The starting design was a nanobody directed against a DUF6504 domain-containing protein from Nocardiopsaceae, possibly represented here by a single domain. Every structure and every reported effect on binding came from computation, with no experiment behind it.

Target sequence: MAGRDYGVPVQVWDHYGRPTRFAWQGRIHVVQQILDHWVTVREDYSGNGKRPERVFWRVRAGVGAGLGLYELRYDSTTEDWLLARTG

Starting nanobody sequence: QVQLQESGGGLVQPGGSLRLSCAASGTTVSKHDMGWYRQAPGKERELVASIFPEGSTNYAESVEGRFTISRDNVKNTLYLQMNSLKPEDTAMYYCRDIDEDSWGQGTQVTVSS

Predicted complex (target, then binder):
Amino acid sequence: MAGRDYGVPVQVWDHYGRPTRFAWQGRIHVVQQILDHWVTVREDYSGNGKRPERVFWRVRAGVGAGLGLYELRYDSTTEDWLLARTG
Amino acid sequence: QVQLQESGGGLVQPGGSLRLSCAASGTTVSKHDMGWYRQAPGKERELVASIFPEGSTNYAESVEGRFTISRDNVKNTLYLQMNSLKPEDTAMYYCRDIDEDSWGQGTQVTVSS
Repeated sequence: MAGRDYGVPVQVWDHYGRPTRFAWQGRIHVVQQILDHWVTVREDYSGNGKRPERVFWRVRAGVGAGLGLYELRYDSTTEDWLLARTG
Repeated sequence: QVQLQESGGGLVQPGGSLRLSCAASGTTVSKHDMGWYRQAPGKERELVASIFPEGSTNYAESVEGRFTISRDNVKNTLYLQMNSLKPEDTAMYYCRDIDEDSWGQGTQVTVSS
């Protein structure tokens, strides 16, 4: 993963910003547990004073044998979600 | 304040059936991701079945084909129909409003000959 910070775009359902499920590889992964979350801020290159935020969520999601660990990223500027990491 | 109250647990023989109910207040079961979880002694709590506002469902492989999650929007109640019960299904069963991260107190299901 070295040098690759962008994951796969994913559809995420959230409740007031907290992810509750996401669709990936044709399956719905229900978030069973939020393990951690954090925010990073980057200055806008255009210098407009706004600071875009990226919110990361470390989750345990899926069901049964498909239960796994995932990292989801929300970017406030683009308003989209990425699956940033599996495992 | 979301409140969830499970009922319908009990002692049943292998191969038998039970229907669990979860009466909800302070939330609307048809508008939230809802789920049934279970926890056997010494094990972590695990998601068994979920139902989403659009009506689609998701099941753990260990119960697929035997358990059915459903809801009654008029009664604001979530159900879990459990058929072909096995001793491995013995656990405390919990209702959860996934959107609100709210849990019921649980109802015990014991499958024993």

Residues are numbered sequentially along each chain, not by an antibody scheme. The nanobody lay against a mostly β-stranded surface. Its Asp33 in CDR1 and Glu54 in CDR2 formed salt bridges with target Arg21, while its Phe52 rested on target Arg21, Ile28 and Val30, and its Asn58 hydrogen-bonded to the backbone of target Ile28. Framework residues Tyr37 and Leu47 together covered target Val30, Gln32 and Val63, and CDR3 met target His15, Arg18 and Thr20.

Each step made replacements in the incumbent, the best nanobody up to that point, and was judged against it.

## Step 1: Ser50Arg/Arg96Asn

Ser50 in CDR2 grazed target Val30, and Arg96 in CDR3 lay near the like charge of target Arg18. The pair lowered predicted affinity sharply, and no reliable complex emerged. A long, charged side chain may have fitted poorly beside the valine, but the two replacements could not be separated.

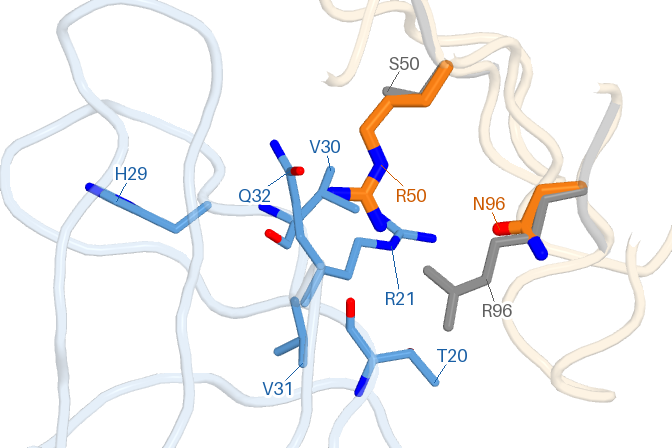
Ser50Arg/Arg96Asn overlaid on the earlier pose, with old side chains gray, new ones orange and target residues, including Val30 and Gln32, blue. Here and below, any dashes link polar atoms that lie close in one sampled model; a bond that most other predictions lack is treated as absent in the text.

## Step 2: Pro53Arg/Glu100Pro

Pro53 in CDR2 made slight contact with target Arg21, and Glu100 in CDR3 hydrogen-bonded to target His15. This variant was predicted to bind far worse, and its placement was uncertain. Bringing a positive charge near target Arg21, or exchanging a hydrogen-bonding residue for a rigid proline, could each have contributed.

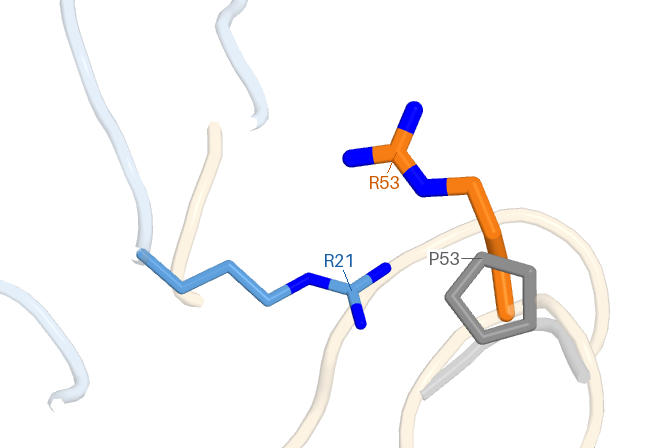
Pro53Arg beside target Arg21.

## Step 3: Phe52Tyr/Arg96Asn

Phe52 lay against target Arg21, Ile28 and Val30, while Arg96 was still near target Arg18. Incorporating both replacements greatly reduced modelled affinity and left the binding mode unresolved. The added hydroxyl may have suited the largely nonpolar patch poorly, although Arg96Asn had now appeared in two large losses and was equally suspect.

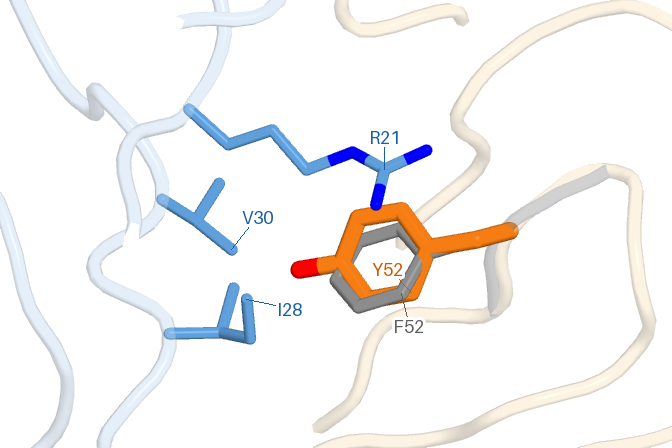
Phe52Tyr overlaid on the earlier pose, with target Arg21, Ile28 and Val30.

## Step 4: Asp33Ile/Asn58His

Asp33 hydrogen-bonded to target Thr20 and paired with target Arg21, and Asn58 bonded to the backbone of target Ile28. The replacements caused a steep fall in predicted affinity, with no dependable docking arrangement. Isoleucine could supply neither of the aspartate's polar interactions, and histidine may have missed the geometry of the backbone bond.

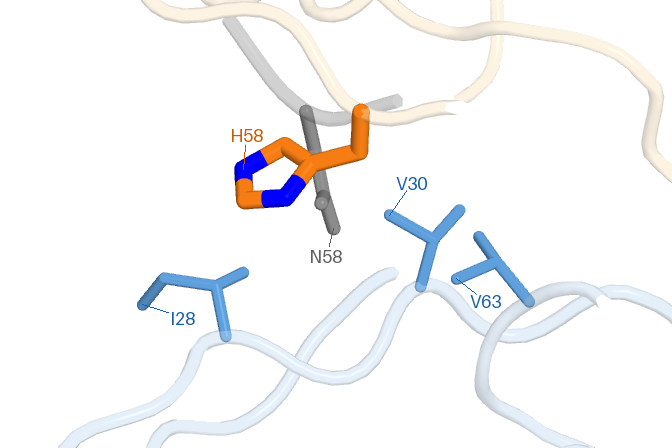
Asn58His near target Ile28, Val30 and Val63.

## Step 5: Pro53Ser

Pro53 sat at the edge of target Arg21, between the binder's Phe52 and Glu54. The serine variant was predicted to bind far better and became the incumbent.

Ser53 itself still only brushed target Arg21, and the differences appeared elsewhere. The backbone of framework Arg45 gained a hydrogen bond to target Gln32, while Arg96 bonded to the backbone of target Val31 and settled against target Gln32. Binder Asp33 lost its close packing with target Arg21 but kept the salt bridge, Leu47 left target Gln32, and Ile98 lost a backbone bond to target Arg18. Removing the proline's constraint perhaps let CDR2 relax and the whole nanobody reseat.

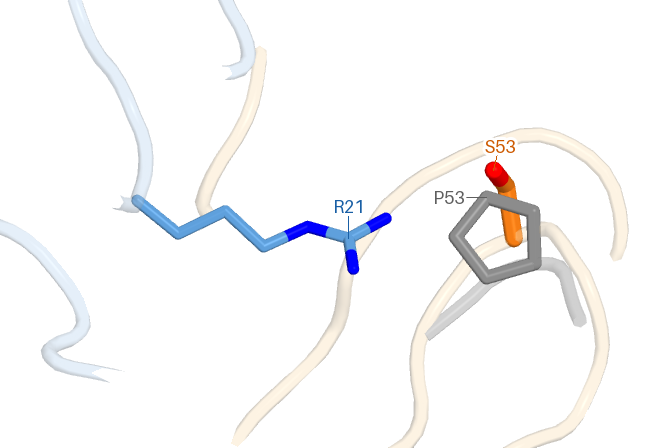
Pro53Ser beside target Arg21.

## Step 6: Asp99Tyr

Asp99 in CDR3 leaned on target His15 and made a backbone hydrogen bond to target Arg18. Incorporating tyrosine reduced computed affinity. Tyr99 kept both interactions and also reached target Thr20, while the binder's Ile98 regained its backbone bond to target Arg18 but lost contact with target Val30. The ring may have displaced the loop, or the negative charge may have been useful near the target arginine.

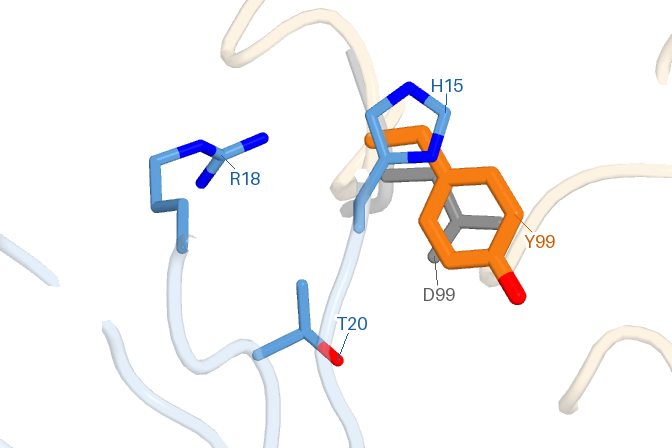
Asp99Tyr among target His15, Arg18 and Thr20.

## Step 7: Ser50Ala

Ser50 had only marginal contact with target Val30. Alanine lowered predicted affinity drastically, and the nanobody could no longer be placed reliably. The target contacts did not explain so large an effect from removing one hydroxyl, which may instead have supported the binder's own structure.

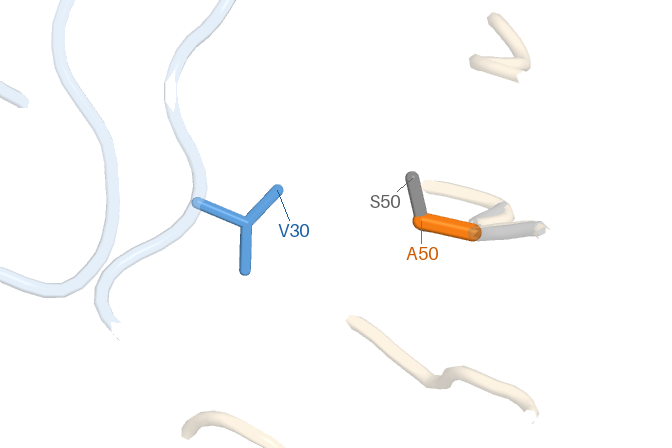
Ser50Ala overlaid on the earlier pose, with target Val30.

## Step 8: Asn58Asp/Ile98Leu

Asn58 bonded to the backbone of target Ile28, and Ile98 rested on target Val30. For this variant, modelled binding was much weaker.

Leu98 retained the valine contact, but Asp58 lost the hydrogen bond and merely skimmed target Ile28 and Val63. The contacts that Arg45 and Arg96 had gained in step 5 disappeared, although Tyr37 and Leu47 made new ones with target Gln32. Aspartate lacks the amide's hydrogen-bond donor, which could account for the missing bond, but a cost from leucine was not excluded.

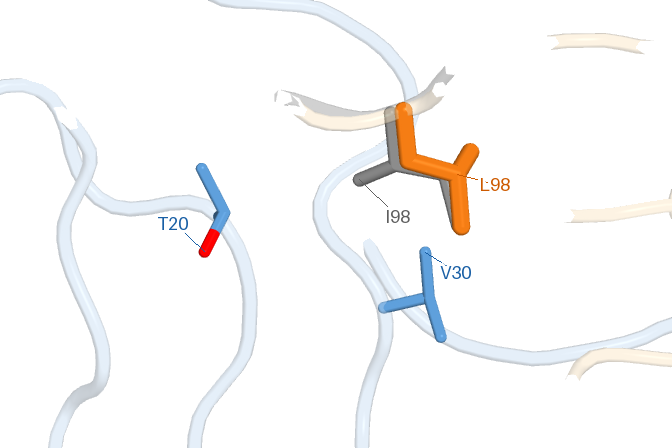
Ile98Leu near target Thr20 and Val30.

## Step 9: Phe52Trp/Asp99Gly

Phe52 covered target Arg21, Ile28 and Val30, and Asp99 met target His15 and Arg18. Incorporating the pair cut predicted affinity substantially.

Trp52 touched the same residues as phenylalanine, whereas Gly99 kept only the backbone bond to target Arg18. The binder's His32, Asp33 and Tyr37 gained contacts with target His15, Thr20 and Gln32, respectively, but Arg45 lost its bond to target Gln32. The bulkier ring, a looser and less acidic CDR3, or both may have been responsible.

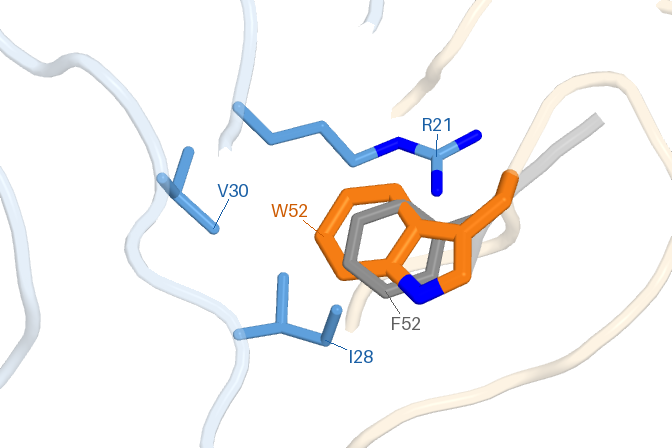
Phe52Trp against target Arg21, Ile28 and Val30.

## Step 10: Asp33Glu/Phe52Tyr

Asp33 formed a salt bridge with target Arg21, which also lay against Phe52. These conservative replacements lowered computed affinity by a wide margin and yielded no trustworthy complex. Both added bulk around the same arginine, suggesting little spare room there, though neither was tested alone.

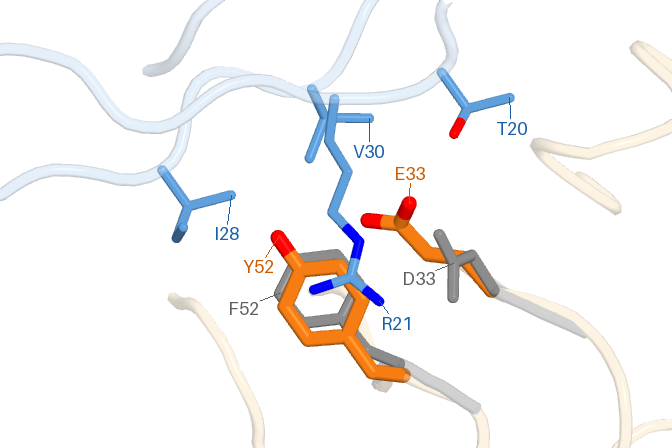
Asp33Glu/Phe52Tyr overlaid on the earlier pose, with target Thr20, Arg21, Ile28 and Val30.

## Step 11: Ser56Ile/Asn58Gln

Ser56 in CDR2 had no persistent target contact, and Asn58 held its bond to the backbone of target Ile28. The variant was predicted to bind better and was carried forward as the incumbent.

Gln58 preserved that bond and also lay against target Arg27 and Ile28, while the backbone of the binder's Tyr59 gained a hydrogen bond to target Arg27. Ile56 made no steady contact. The longer amide plausibly extended the interface along this strand, but an indirect contribution from isoleucine remained possible.

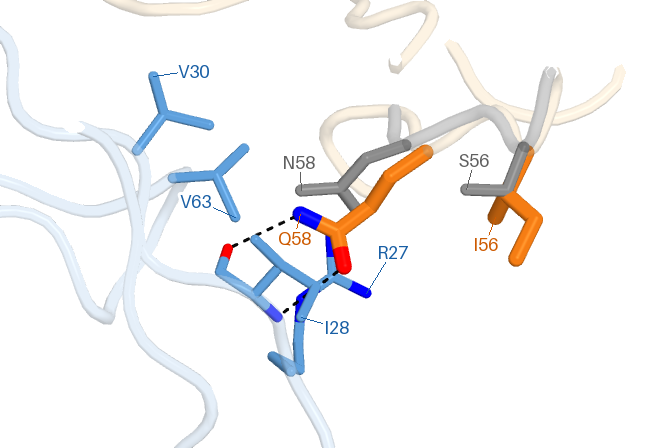
Ser56Ile/Asn58Gln with target Arg27, Ile28, Val30 and Val63.

## Step 12: Ser50Gly

Ser50 still lay at the fringe of target Val30. Incorporating glycine reduced predicted affinity. Gly50 had no lasting target contact, Gln58 lost its packing against target Arg27 and Ile28, and target Gln32 bonded to the binder's Tyr37 in place of Arg45. This again suggested a supporting role for the serine, although the contacts did not reveal why glycine cost less than alanine had in the earlier incumbent.

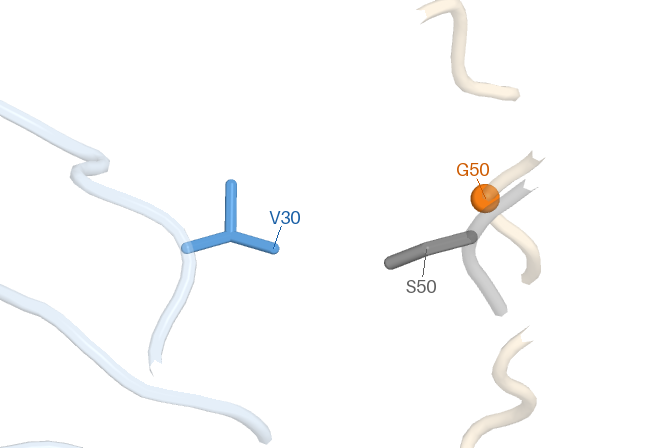
Ser50Gly beside target Val30.

## Step 13: Glu54Lys/Asp99Glu

Glu54 was salt-bridged to target Arg21, and Asp99 contacted target His15 and Arg18. The pair lowered modelled affinity severely, leaving the orientation of the nanobody in doubt. Reversing the charge beside target Arg21 was the more obvious suspect, but lengthening the CDR3 acid could also have mattered.

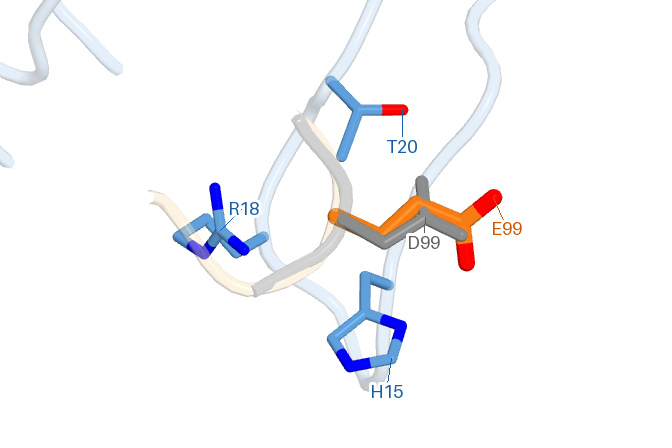
Asp99Glu overlaid on the earlier pose, with target His15, Arg18 and Thr20.

## Step 14: Gln58Asp

Gln58 lay along target Arg27 and Ile28 and bonded to the latter's backbone. The aspartate variant was predicted to bind worse.

Asp58 scarcely reached target Ile28, and Tyr59 lost its bond to target Arg27. Binder Arg45 and Arg96 also lost contacts with target Gln32, which gained a bond to Tyr37. Despite the nearby target arginine, this position appeared to need reach and a hydrogen-bond donor more than a negative charge.

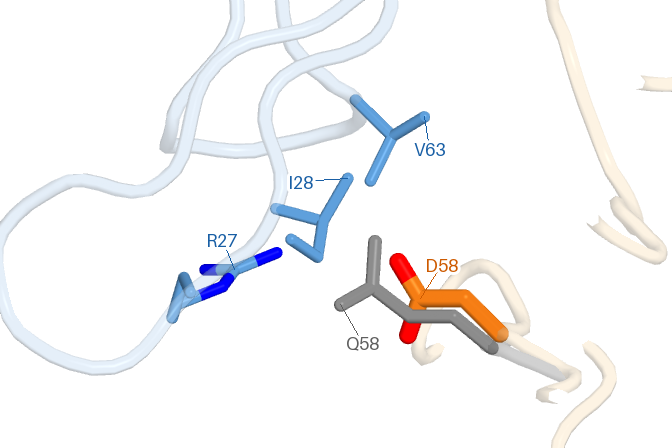
Gln58Asp near target Arg27, Ile28 and Val63.

## Step 15: Asp33Gln/Gln58Asp

Asp33 paired with target Arg21, and Gln58 engaged target Arg27 and Ile28. Incorporating both replacements reduced predicted affinity heavily, and no credible arrangement was found. Because Gln58Asp alone had been less damaging in the same incumbent, the additional loss pointed to Asp33Gln, probably through removal of the salt bridge.

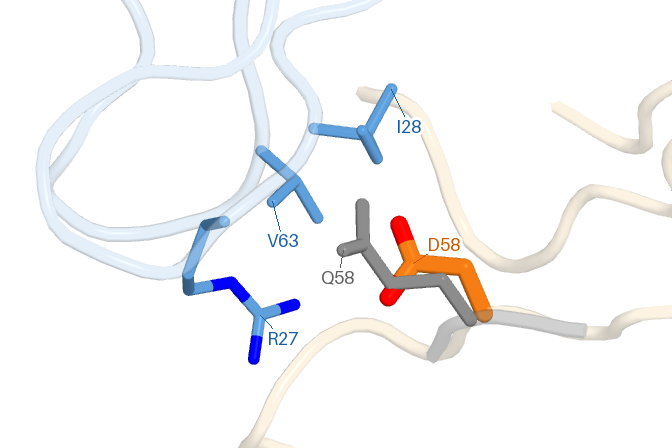
Gln58Asp overlaid on the earlier pose, with target Arg27, Ile28 and Val63.

## Step 16: Ser50Ile

Ser50 made only glancing contact with target Val30. Isoleucine lowered computed affinity markedly. It did fit against the valine, but Gln58 lost its packing with target Arg27 and Ile28, and Arg45 lost its bond to target Gln32. With smaller side chains also disfavored, the position seemed to depend on serine's combination of small size and a hydroxyl.

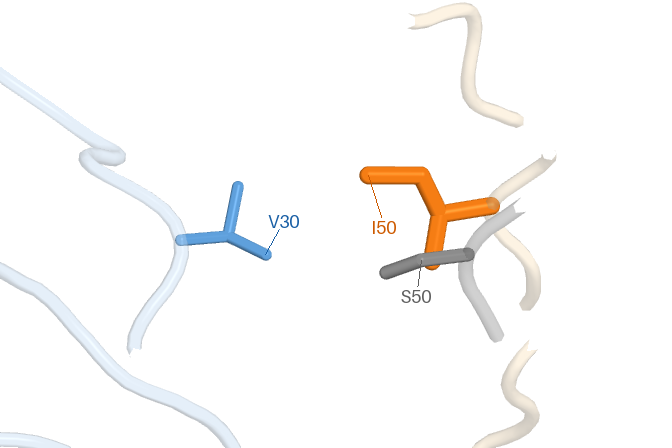
Ser50Ile beside target Val30.

## Step 17: Ser53Ala/Asp101Glu

Ser53 brushed target Arg21, and Asp101 in CDR3 lightly touched target Arg18 and Gln32. For this variant, predicted binding was weaker.

Ala53 remained peripheral, while Glu101 formed a salt bridge with target Arg18, and the binder's Arg96 no longer lay near that like charge. However, Arg45 and Arg96 lost contacts with target Gln32, which bonded to Tyr37 instead. The better charge pairing may have come at the expense of the fit around that glutamine, or the Ser53 hydroxyl may have been missed.

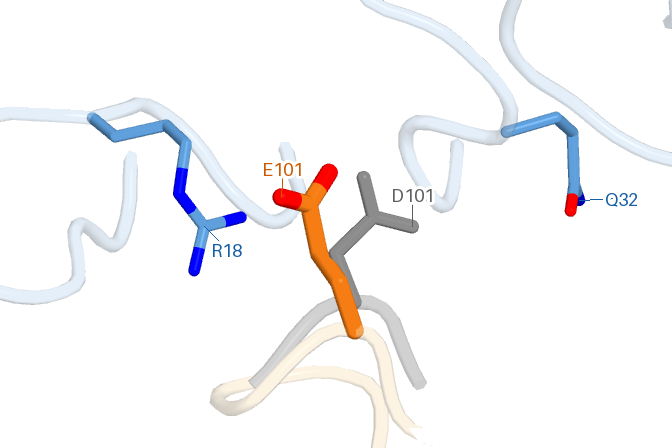
Asp101Glu near target Arg18 and Gln32.

## Step 18: Ser53Thr

Ser53 remained at the margin of target Arg21. Incorporating threonine left predicted affinity about the same, and the incumbent was retained. Thr53 made similarly slight contact, consistent with a position that accepted either small, hydroxyl-bearing side chain.

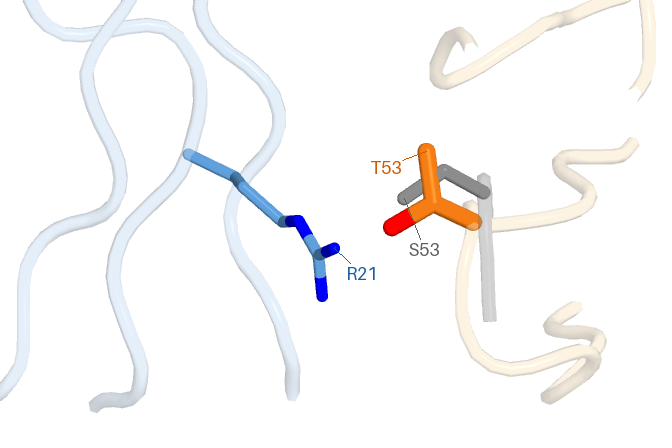
Ser53Thr beside target Arg21.

## The resulting design

The best design carried Pro53Ser/Ser56Ile/Asn58Gln, all in CDR2. It was predicted to bind far better than the starting nanobody, and its interface was modelled with confidence.

Final sequence: QVQLQESGGGLVQPGGSLRLSCAASGTTVSKHDMGWYRQAPGKERELVASIFSEGITQYAESVEGRFTISRDNVKNTLYLQMNSLKPEDTAMYYCRDIDEDSWGQGTQVTVSS

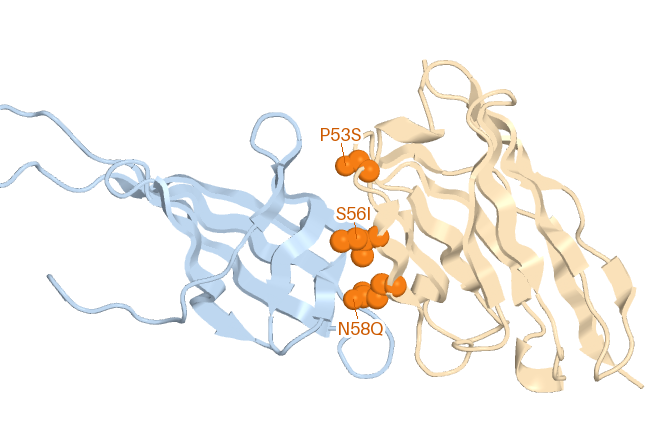
The whole final complex, with the target pale blue, the binder pale orange and side chains that differ from the start as orange spheres.

## What the predictions favored

Around target Arg21, the predictions favored the binder's acidic Asp33 and Glu54, together with Phe52, whose ring also covered target Ile28 and Val30. Every variant altering these residues fared much worse, although each carried a second replacement. Within the same loop, position 53 favored serine or threonine over proline, and position 58 favored an amide able to bond to the backbone of target Ile28, with glutamine, introduced alongside Ile56, also reaching target Arg27. Ser50 was preferred to every alternative tried despite its minimal contact.

Target Gln32 formed a second center, engaged by the binder's Tyr37, Trp103, Arg96 and the backbone of Arg45. The Arg45 bond was lost in most of the weaker variants that could still be placed. Nonpolar Leu47 and Ile98 covered target Val30, Asp99 met target His15 and Arg18, and framework Glu44 paired with target Arg60.

The predictions argued against removing or reversing the binder's negative charges near target Arg21, enlarging Phe52, placing aspartate at position 58, or placing tyrosine at position 99. They favored keeping the contacts around target Arg27 and Gln32 over gaining a local hydrophobic contact or salt bridge at their expense.